Researcher: A helix glutamine sits at the heart of this site, touched by two loops of the starting nanobody. The target is a DUF4019 domain-containing protein from Rhodobacterales, possibly a single domain of it.

Target sequence: MRATLYSIVLFTLAALPLRAQETDSVFPGYAAYAHFVDQHISTRDFTEVILRLGGRDEYTKEEIASLQRQFDGIWSVNFQNGTVFNRQDLGGGVSQEARMYWTGKSYCYFYALLHQRENDLVVINFALNSNSTPIMDRF

Starting nanobody: EVQLVESGGGLVQPGRSLTLSCAASGFNFKVAILGWYRQAPGKQRELVAAIGPFGSIYADSVKGRFTISRDNAKNSIYLQMNSLRPEDTALYYCAASLDGGFVFPYWGQGTQVTVSS

This is the structural model for those sequences.
Amino acid sequence: MRATLYSIVLFTLAALPLRAQETDSVFPGYAAYAHFVDQHISTRDFTEVILRLGGRDEYTKEEIASLQRQFDGIWSVNFQNGTVFNRQDLGGGVSQEARMYWTGKSYCYFYALLHQRENDLVVINFALNSNSTPIMDRF
Amino acid sequence: EVQLVESGGGLVQPGRSLTLSCAASGFNFKVAILGWYRQAPGKQRELVAAIGPFGSIYADSVKGRFTISRDNAKNSIYLQMNSLRPEDTALYYCAASLDGGFVFPYWGQGTQVTVSS
Repeated sequence: MRATLYSIVLFTLAALPLRAQETDSVFPGYAAYAHFVDQHISTRDFTEVILRLGGRDEYTKEEIASLQRQFDGIWSVNFQNGTVFNRQDLGGGVSQEARMYWTGKSYCYFYALLHQRENDLVVINFALNSNSTPIMDRF
Repeated sequence: EVQLVESGGGLVQPGRSLTLSCAASGFNFKVAILGWYRQAPGKQRELVAAIGPFGSIYADSVKGRFTISRDNAKNSIYLQMNSLRPEDTALYYCAASLDGGFVFPYWGQGTQVTVSS
């Protein structure tokens, strides 16, 4: 499940036609995904990002609370700025992108591997970090 | 049982570099915060750097010179110390927090770093 959740969560969860009904990592399209990420990262609601993008089965409630305390210690203010600073088309409807969000010298970097399907968009994998290197190494 | 084992300390000349390692076991490394503290003779322990799964913090005195990193596959953290100065001389401890706070109840035995001509 862990590897399936980040890489192929829809293939294991959607053994039959349930893909549109029960999918944490699935959005109606890119605009909905992008709005979700912008909204929740900018307000430091990182718990919602993790849960929505497939972490719901990876963490206990206590672990999620622990992660939120960590986020509050790393980033003390909301982000006033954000941009997509790298985007690559990998073919077959698959792409990857990097985003950064910042206020002053406080930076948050976000990576997503995306699969545009006929009727929806899947976030196959994501990463979140205060350091750029773990994000840039994905490319 | 929580275990933290530091290594990589030694005697180095000013301006040189050193990498410390800490191997961890006995807890869920993926969600923990680990960090490095140091204590020079006659001084209080001070936080040098800490890292969680999603980011890190640094003491002002080491920003730009030291880098903390994390390897989940090896359950290890590292401290790359560049441009070392005599005032970096200290016993360096690996520490861990399991509840998400930046208060660290678990400690290793420490590794000595000495920066001297």

How do they meet?

Modeller: Every structure and binding outcome here is computed, with none measured experimentally. Numbering runs sequentially along each chain, without an antibody scheme. That glutamine is the target's Gln70, contacted by the binder's CDR1 and CDR3 loops, while CDR2 reaches a hydrophobic pocket nearby. Each trial is compared with the template, the best design so far.

Researcher: What does Asp99 to Trp do in the binder's CDR3?

Modeller: It is predicted to weaken binding. Asp99 has a backbone hydrogen bond to target Arg69, whereas the variant cannot be placed reliably. A bulky ring may suit the arginine's surroundings less well than a small acid.

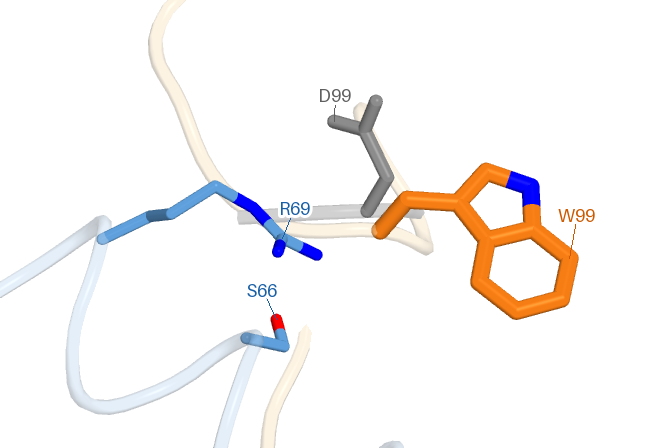
Asp99 to Trp, with the old side chain gray, the new one orange, and target Ser66 and Arg69 blue. These views use one predicted model apiece and draw its polar contacts as dashes; the text follows the consensus of the predictions, so the two can differ.

Researcher: And Phe54 to Tyr, in CDR2?

Modeller: That ranks better and becomes the template. The ring still lies against target Ile50, Leu67, Phe71 and Leu128, and the main chain still pairs with that of target Ser130. The added hydroxyl forms a hydrogen bond to target Tyr59, which may account for the gain.

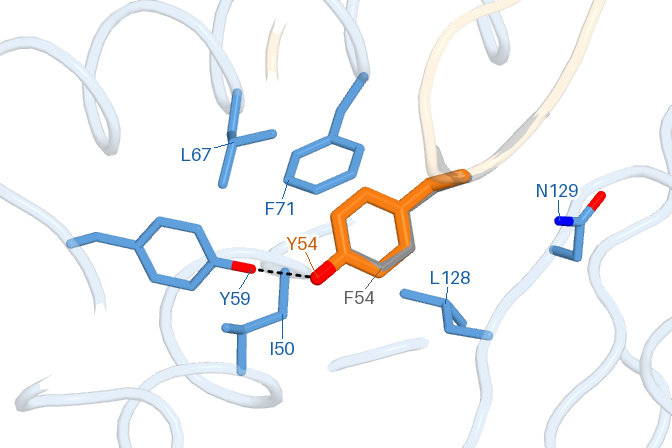
Phe54 to Tyr among target Ile50, Tyr59, Leu67, Phe71 and Leu128.

Researcher: What about Tyr54 to Leu together with Gly100 to Ser in CDR3?

Modeller: The pair ranks far worse. In the template, Tyr54 fills the pocket and Gly100 makes backbone hydrogen bonds to target Ser66 and Gln70. No dependable arrangement emerges for the variant. Losing the ring or crowding the helix could be responsible, but this trial cannot separate them.

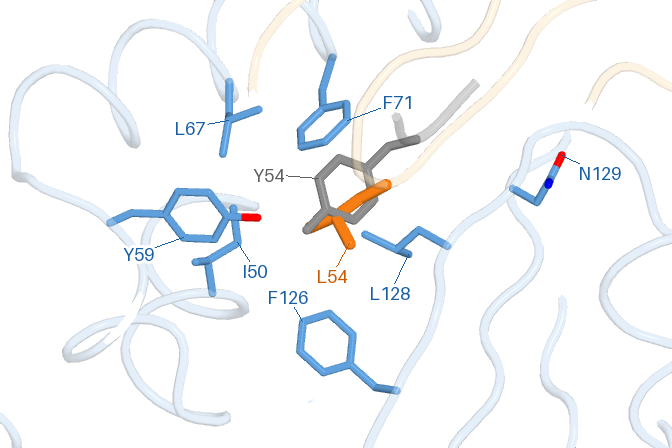
Tyr54 to Leu among target Ile50, Tyr59, Leu67, Phe71 and Leu128.

Researcher: How does Gly55 to Leu fare in CDR2?

Modeller: It is predicted to strengthen binding greatly, and Leu55 joins the template. Glycine only grazes target Ile74, Asn129 and Ser130, while leucine rests against target Gln70 and Ile74, plausibly covering exposed nonpolar surface. Elsewhere, binder Lys30 gains contact with target Tyr59 and a salt bridge to target Glu63, although binder Gly100 loses its bond to target Ser66.

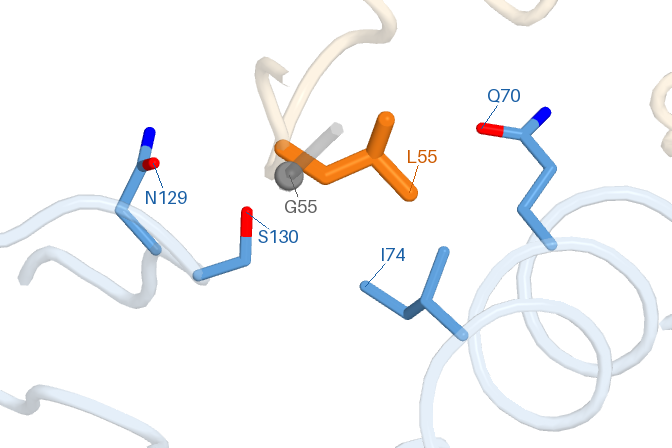
Gly55 to Leu beside target Gln70, Ile74, Asn129 and Ser130.

Researcher: What happens with Phe102 to Met in CDR3?

Modeller: The substitution is computed to be highly unfavorable. Phenylalanine lies across target Gln70, Gly73 and Ile74, and methionine makes no lasting contact. A glycine leaves a shallow patch on a helix, which probably suits a flat ring better than a flexible chain.

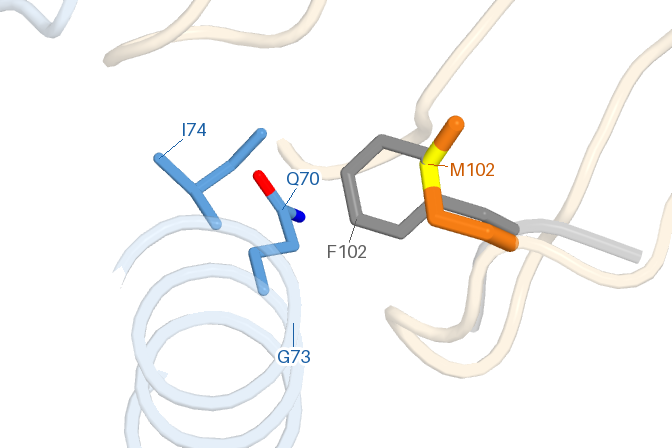
Phe102 to Met beside target Gln70, Gly73 and Ile74.

Researcher: And Val31 to Arg, in CDR1?

Modeller: Predicted binding weakens sharply. Valine nestles among target Tyr59, Glu63 and Leu67, with a backbone hydrogen bond to target Gln70. With arginine, the nanobody's placement is uncertain. Despite the nearby acid, a long charged chain may not fit this compact space.

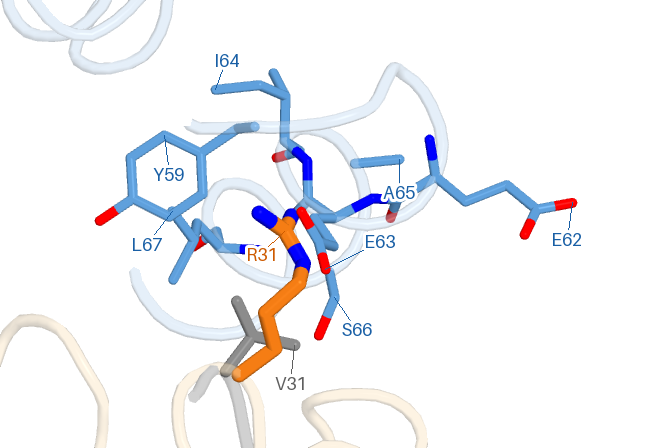
Val31 to Arg, with the variant laid onto the earlier design's pose, near target Tyr59, Glu63 and Leu67.

Researcher: What comes of Gly52 to Phe plus Leu55 to Thr, both in CDR2?

Modeller: Together they rank far worse. Gly52 only brushes target Gln70, Leu55 covers target Gln70 and Ile74, and the variant has no trustworthy docking. The new ring may lack room, or the smaller, more polar threonine may cover too little. Neither can be blamed individually.

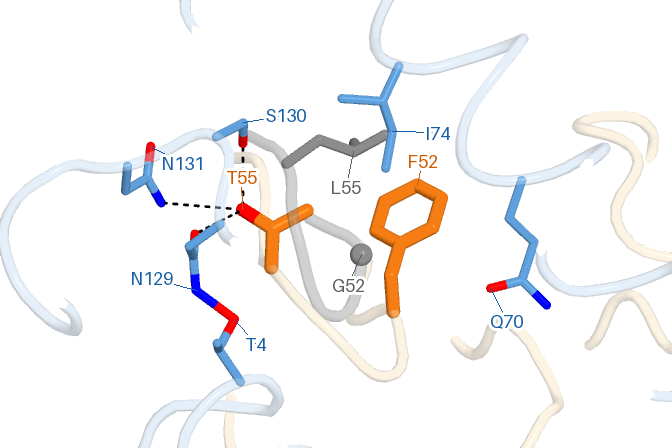
Leu55 to Thr and Gly52 to Phe, with target Gln70, Ile74, Asn129 and Ser130.

Researcher: How about Asn28 to Phe in CDR1?

Modeller: It is computed to be strongly unfavorable. Asparagine hydrogen-bonds to target Glu63, while phenylalanine finds no stable partner. The ring has no equivalent donor to offer a carboxylate, which likely explains the loss.

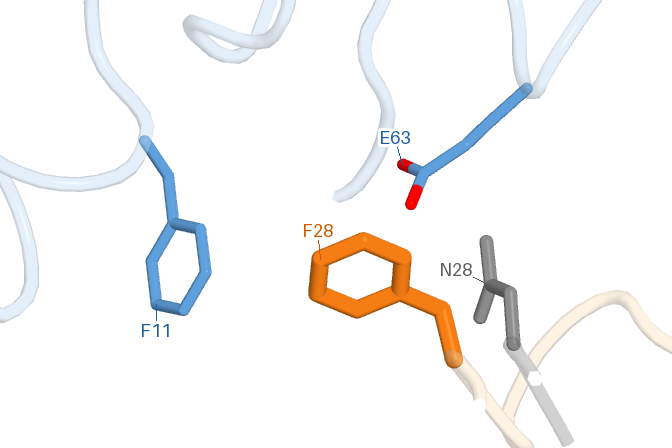
Asn28 to Phe, with target Phe11 and Glu63.

Researcher: What does Asp99 to His do in CDR3?

Modeller: It ranks worse. The backbone bond to target Arg69 survives, and binder Val31 even gains contacts with target Ser66, so the contacts do not explain the result. Both histidine and tryptophan remove a negative charge near that arginine, which is a possible common cause.

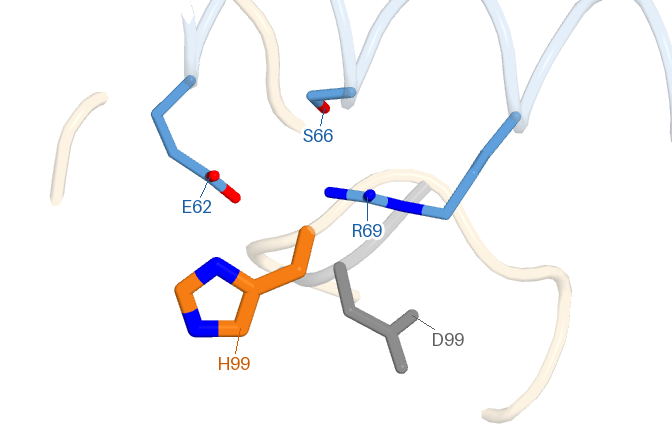
Asp99 to His near target Glu62, Ser66 and Arg69.

Researcher: And Tyr54 to Phe, combined with Val103 to Asp in CDR3?

Modeller: Predicted binding is about unchanged, so the template stays. Phe54 keeps the pocket contacts and main-chain pairing but lacks the hydrogen bond to target Tyr59. Neither residue at binder position 103 touches the target consistently. Unless the substitutions offset each other, the hydroxyl seems to matter little in this template.

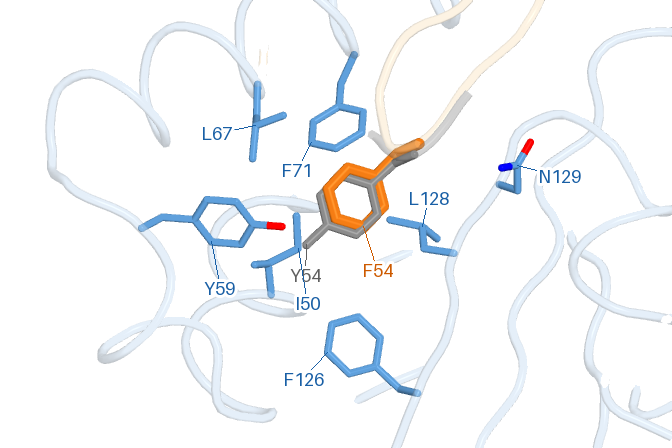
Tyr54 to Phe among target Ile50, Tyr59, Leu67, Phe71 and Leu128.

Researcher: What if Tyr54 to Phe comes with Gly100 to Ser?

Modeller: That combination ranks far worse. Phe54 again loses only its bond to target Tyr59, but Ser100 disengages, giving up glycine's main-chain bond to target Gln70. Binder Leu55 and Phe102 also leave Gln70, and Phe102 leaves target Gly73. Comparison with the previous trial points toward serine disturbing the fit along the helix.

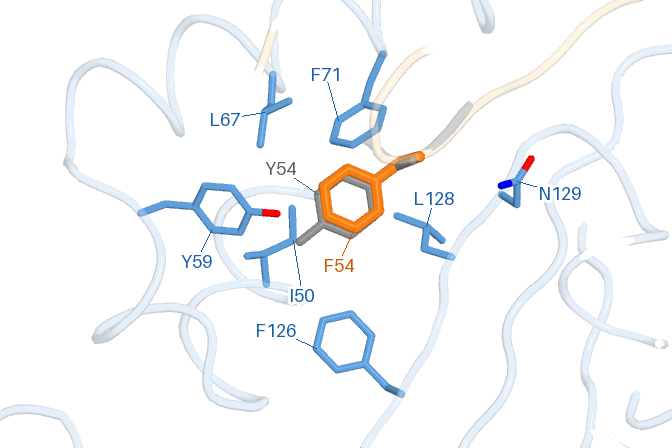
Tyr54 to Phe, with target Tyr59, Leu67, Phe71, Phe126 and Leu128.

Researcher: How do Leu55 to Met and Phe102 to Asn fare together?

Modeller: They are predicted to weaken binding greatly. Met55 keeps target Ile74 but loses target Gln70, which binder Pro53 now touches. Asn102 holds none of the ring's contacts with the helix. That echoes methionine at position 102, though the cost here cannot be divided between the substitutions.

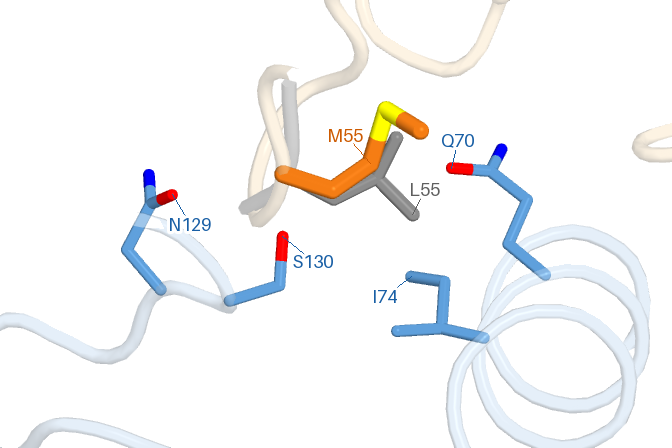
Leu55 to Met beside target Gln70, Ile74, Asn129 and Ser130.

Researcher: What about Lys30 to Ile in CDR1?

Modeller: It is computed to be unfavorable. Lysine forms a salt bridge with target Glu63, hydrogen-bonds to the backbone of target Glu58 and leans on target Tyr59. Isoleucine sustains none of this, presumably because it lacks the reach and positive charge that this acidic edge suits.

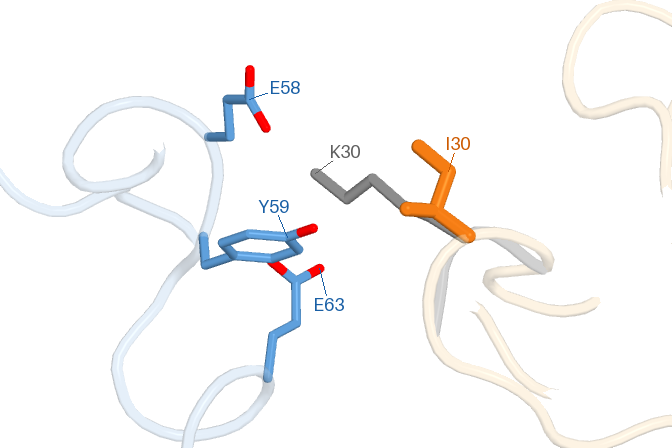
Lys30 to Ile near target Glu58, Tyr59 and Glu63.

Researcher: And Leu55 to Phe with Tyr58 to Ile, both in CDR2?

Modeller: This pair ranks better, and both enter the template. Like leucine, Phe55 sits against target Gln70 and Ile74. Binder Tyr58 only skims target Asn131, and Ile58 has no persistent contact, while binder Ile57 now reaches target Ile74. Fuller burial of that isoleucine may help, but neither substitution can take sole credit.

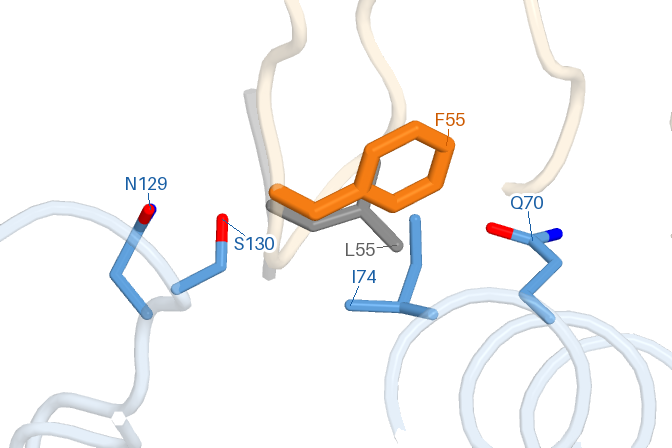
Leu55 to Phe beside target Gln70, Ile74, Asn129 and Ser130.

Researcher: What does Gly100 to Ser do by itself?

Modeller: It is predicted to weaken binding. In this template, glycine has only glancing contact with target Ser66, Arg69 and Gln70. Serine presses on Ser66 and hydrogen-bonds to Arg69, but binder Asp99 loses its own bond to that arginine. Binder Ile57 also leaves target Ile74, and binder Phe102 leaves target Gly73. Even a small side chain here appears to cost more elsewhere than it gains locally.

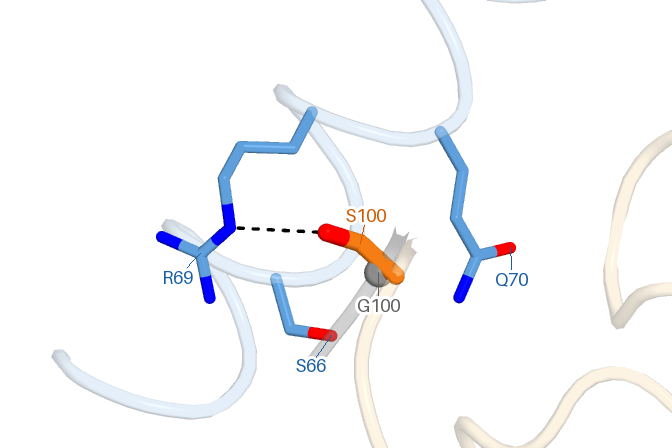
Gly100 to Ser beside target Ser66, Arg69 and Gln70.

Researcher: How does Ser56 to Thr fare in CDR2?

Modeller: It ranks about the same, and the template keeps serine. Both residues make a backbone hydrogen bond to target Ser130 and a hydrogen bond to target Asn131. Threonine preserves the hydroxyl, and its extra methyl seems neither to help nor to hinder.

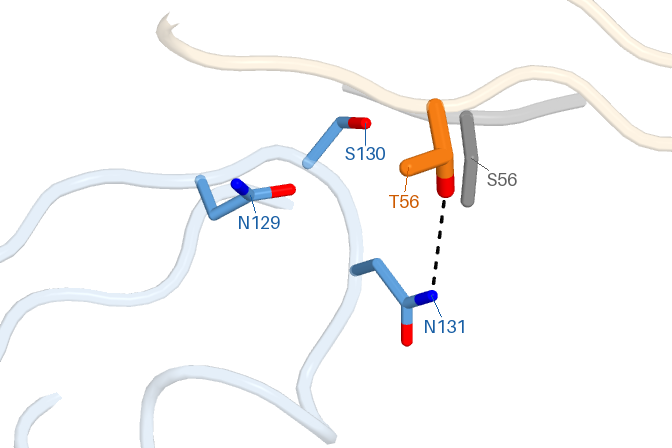
Ser56 to Thr beside target Asn129, Ser130 and Asn131.

Researcher: Which design is best overall?

Modeller: The one carrying Phe54 to Tyr, Gly55 to Phe and Tyr58 to Ile. It ranks far better than the start, and its interface is predicted with confidence.

Final nanobody: EVQLVESGGGLVQPGRSLTLSCAASGFNFKVAILGWYRQAPGKQRELVAAIGPYFSIIADSVKGRFTISRDNAKNSIYLQMNSLRPEDTALYYCAASLDGGFVFPYWGQGTQVTVSS

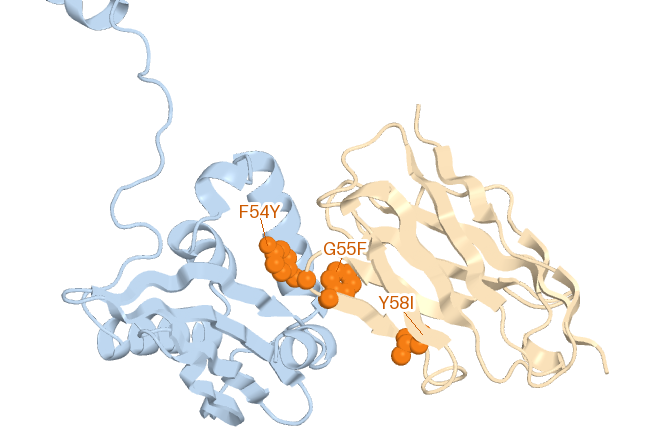
The whole final complex, with the target pale blue, the binder pale orange, and side chains that differ from the start as orange spheres.

Researcher: So what does this target want from a binder?

Modeller: The predictions favor a hydrophobic core in CDR2. That means an aromatic ring, tyrosine or phenylalanine, at binder position 54 for the pocket of target Ile50, Leu67, Phe71 and Leu128. It also means a large nonpolar side chain at 55 over target Gln70 and Ile74: leucine, or phenylalanine as tried alongside Ile58. Serine or threonine serves at 56.

In CDR1, they favor compact Val31, with Asn28 and Lys30 offering a hydrogen bond and a positive charge to target Glu63. In CDR3, they favor acidic Asp99 near target Arg69, glycine at 100, and the ring of Phe102 over target Gly73 and Ile74.

They argue against swapping the binder's polar contacts at 28 and 30 for hydrophobic ones, putting a long charged chain at 31, replacing the acid at 99 with a ring, adding a side chain at 100, or giving up the ring at 102.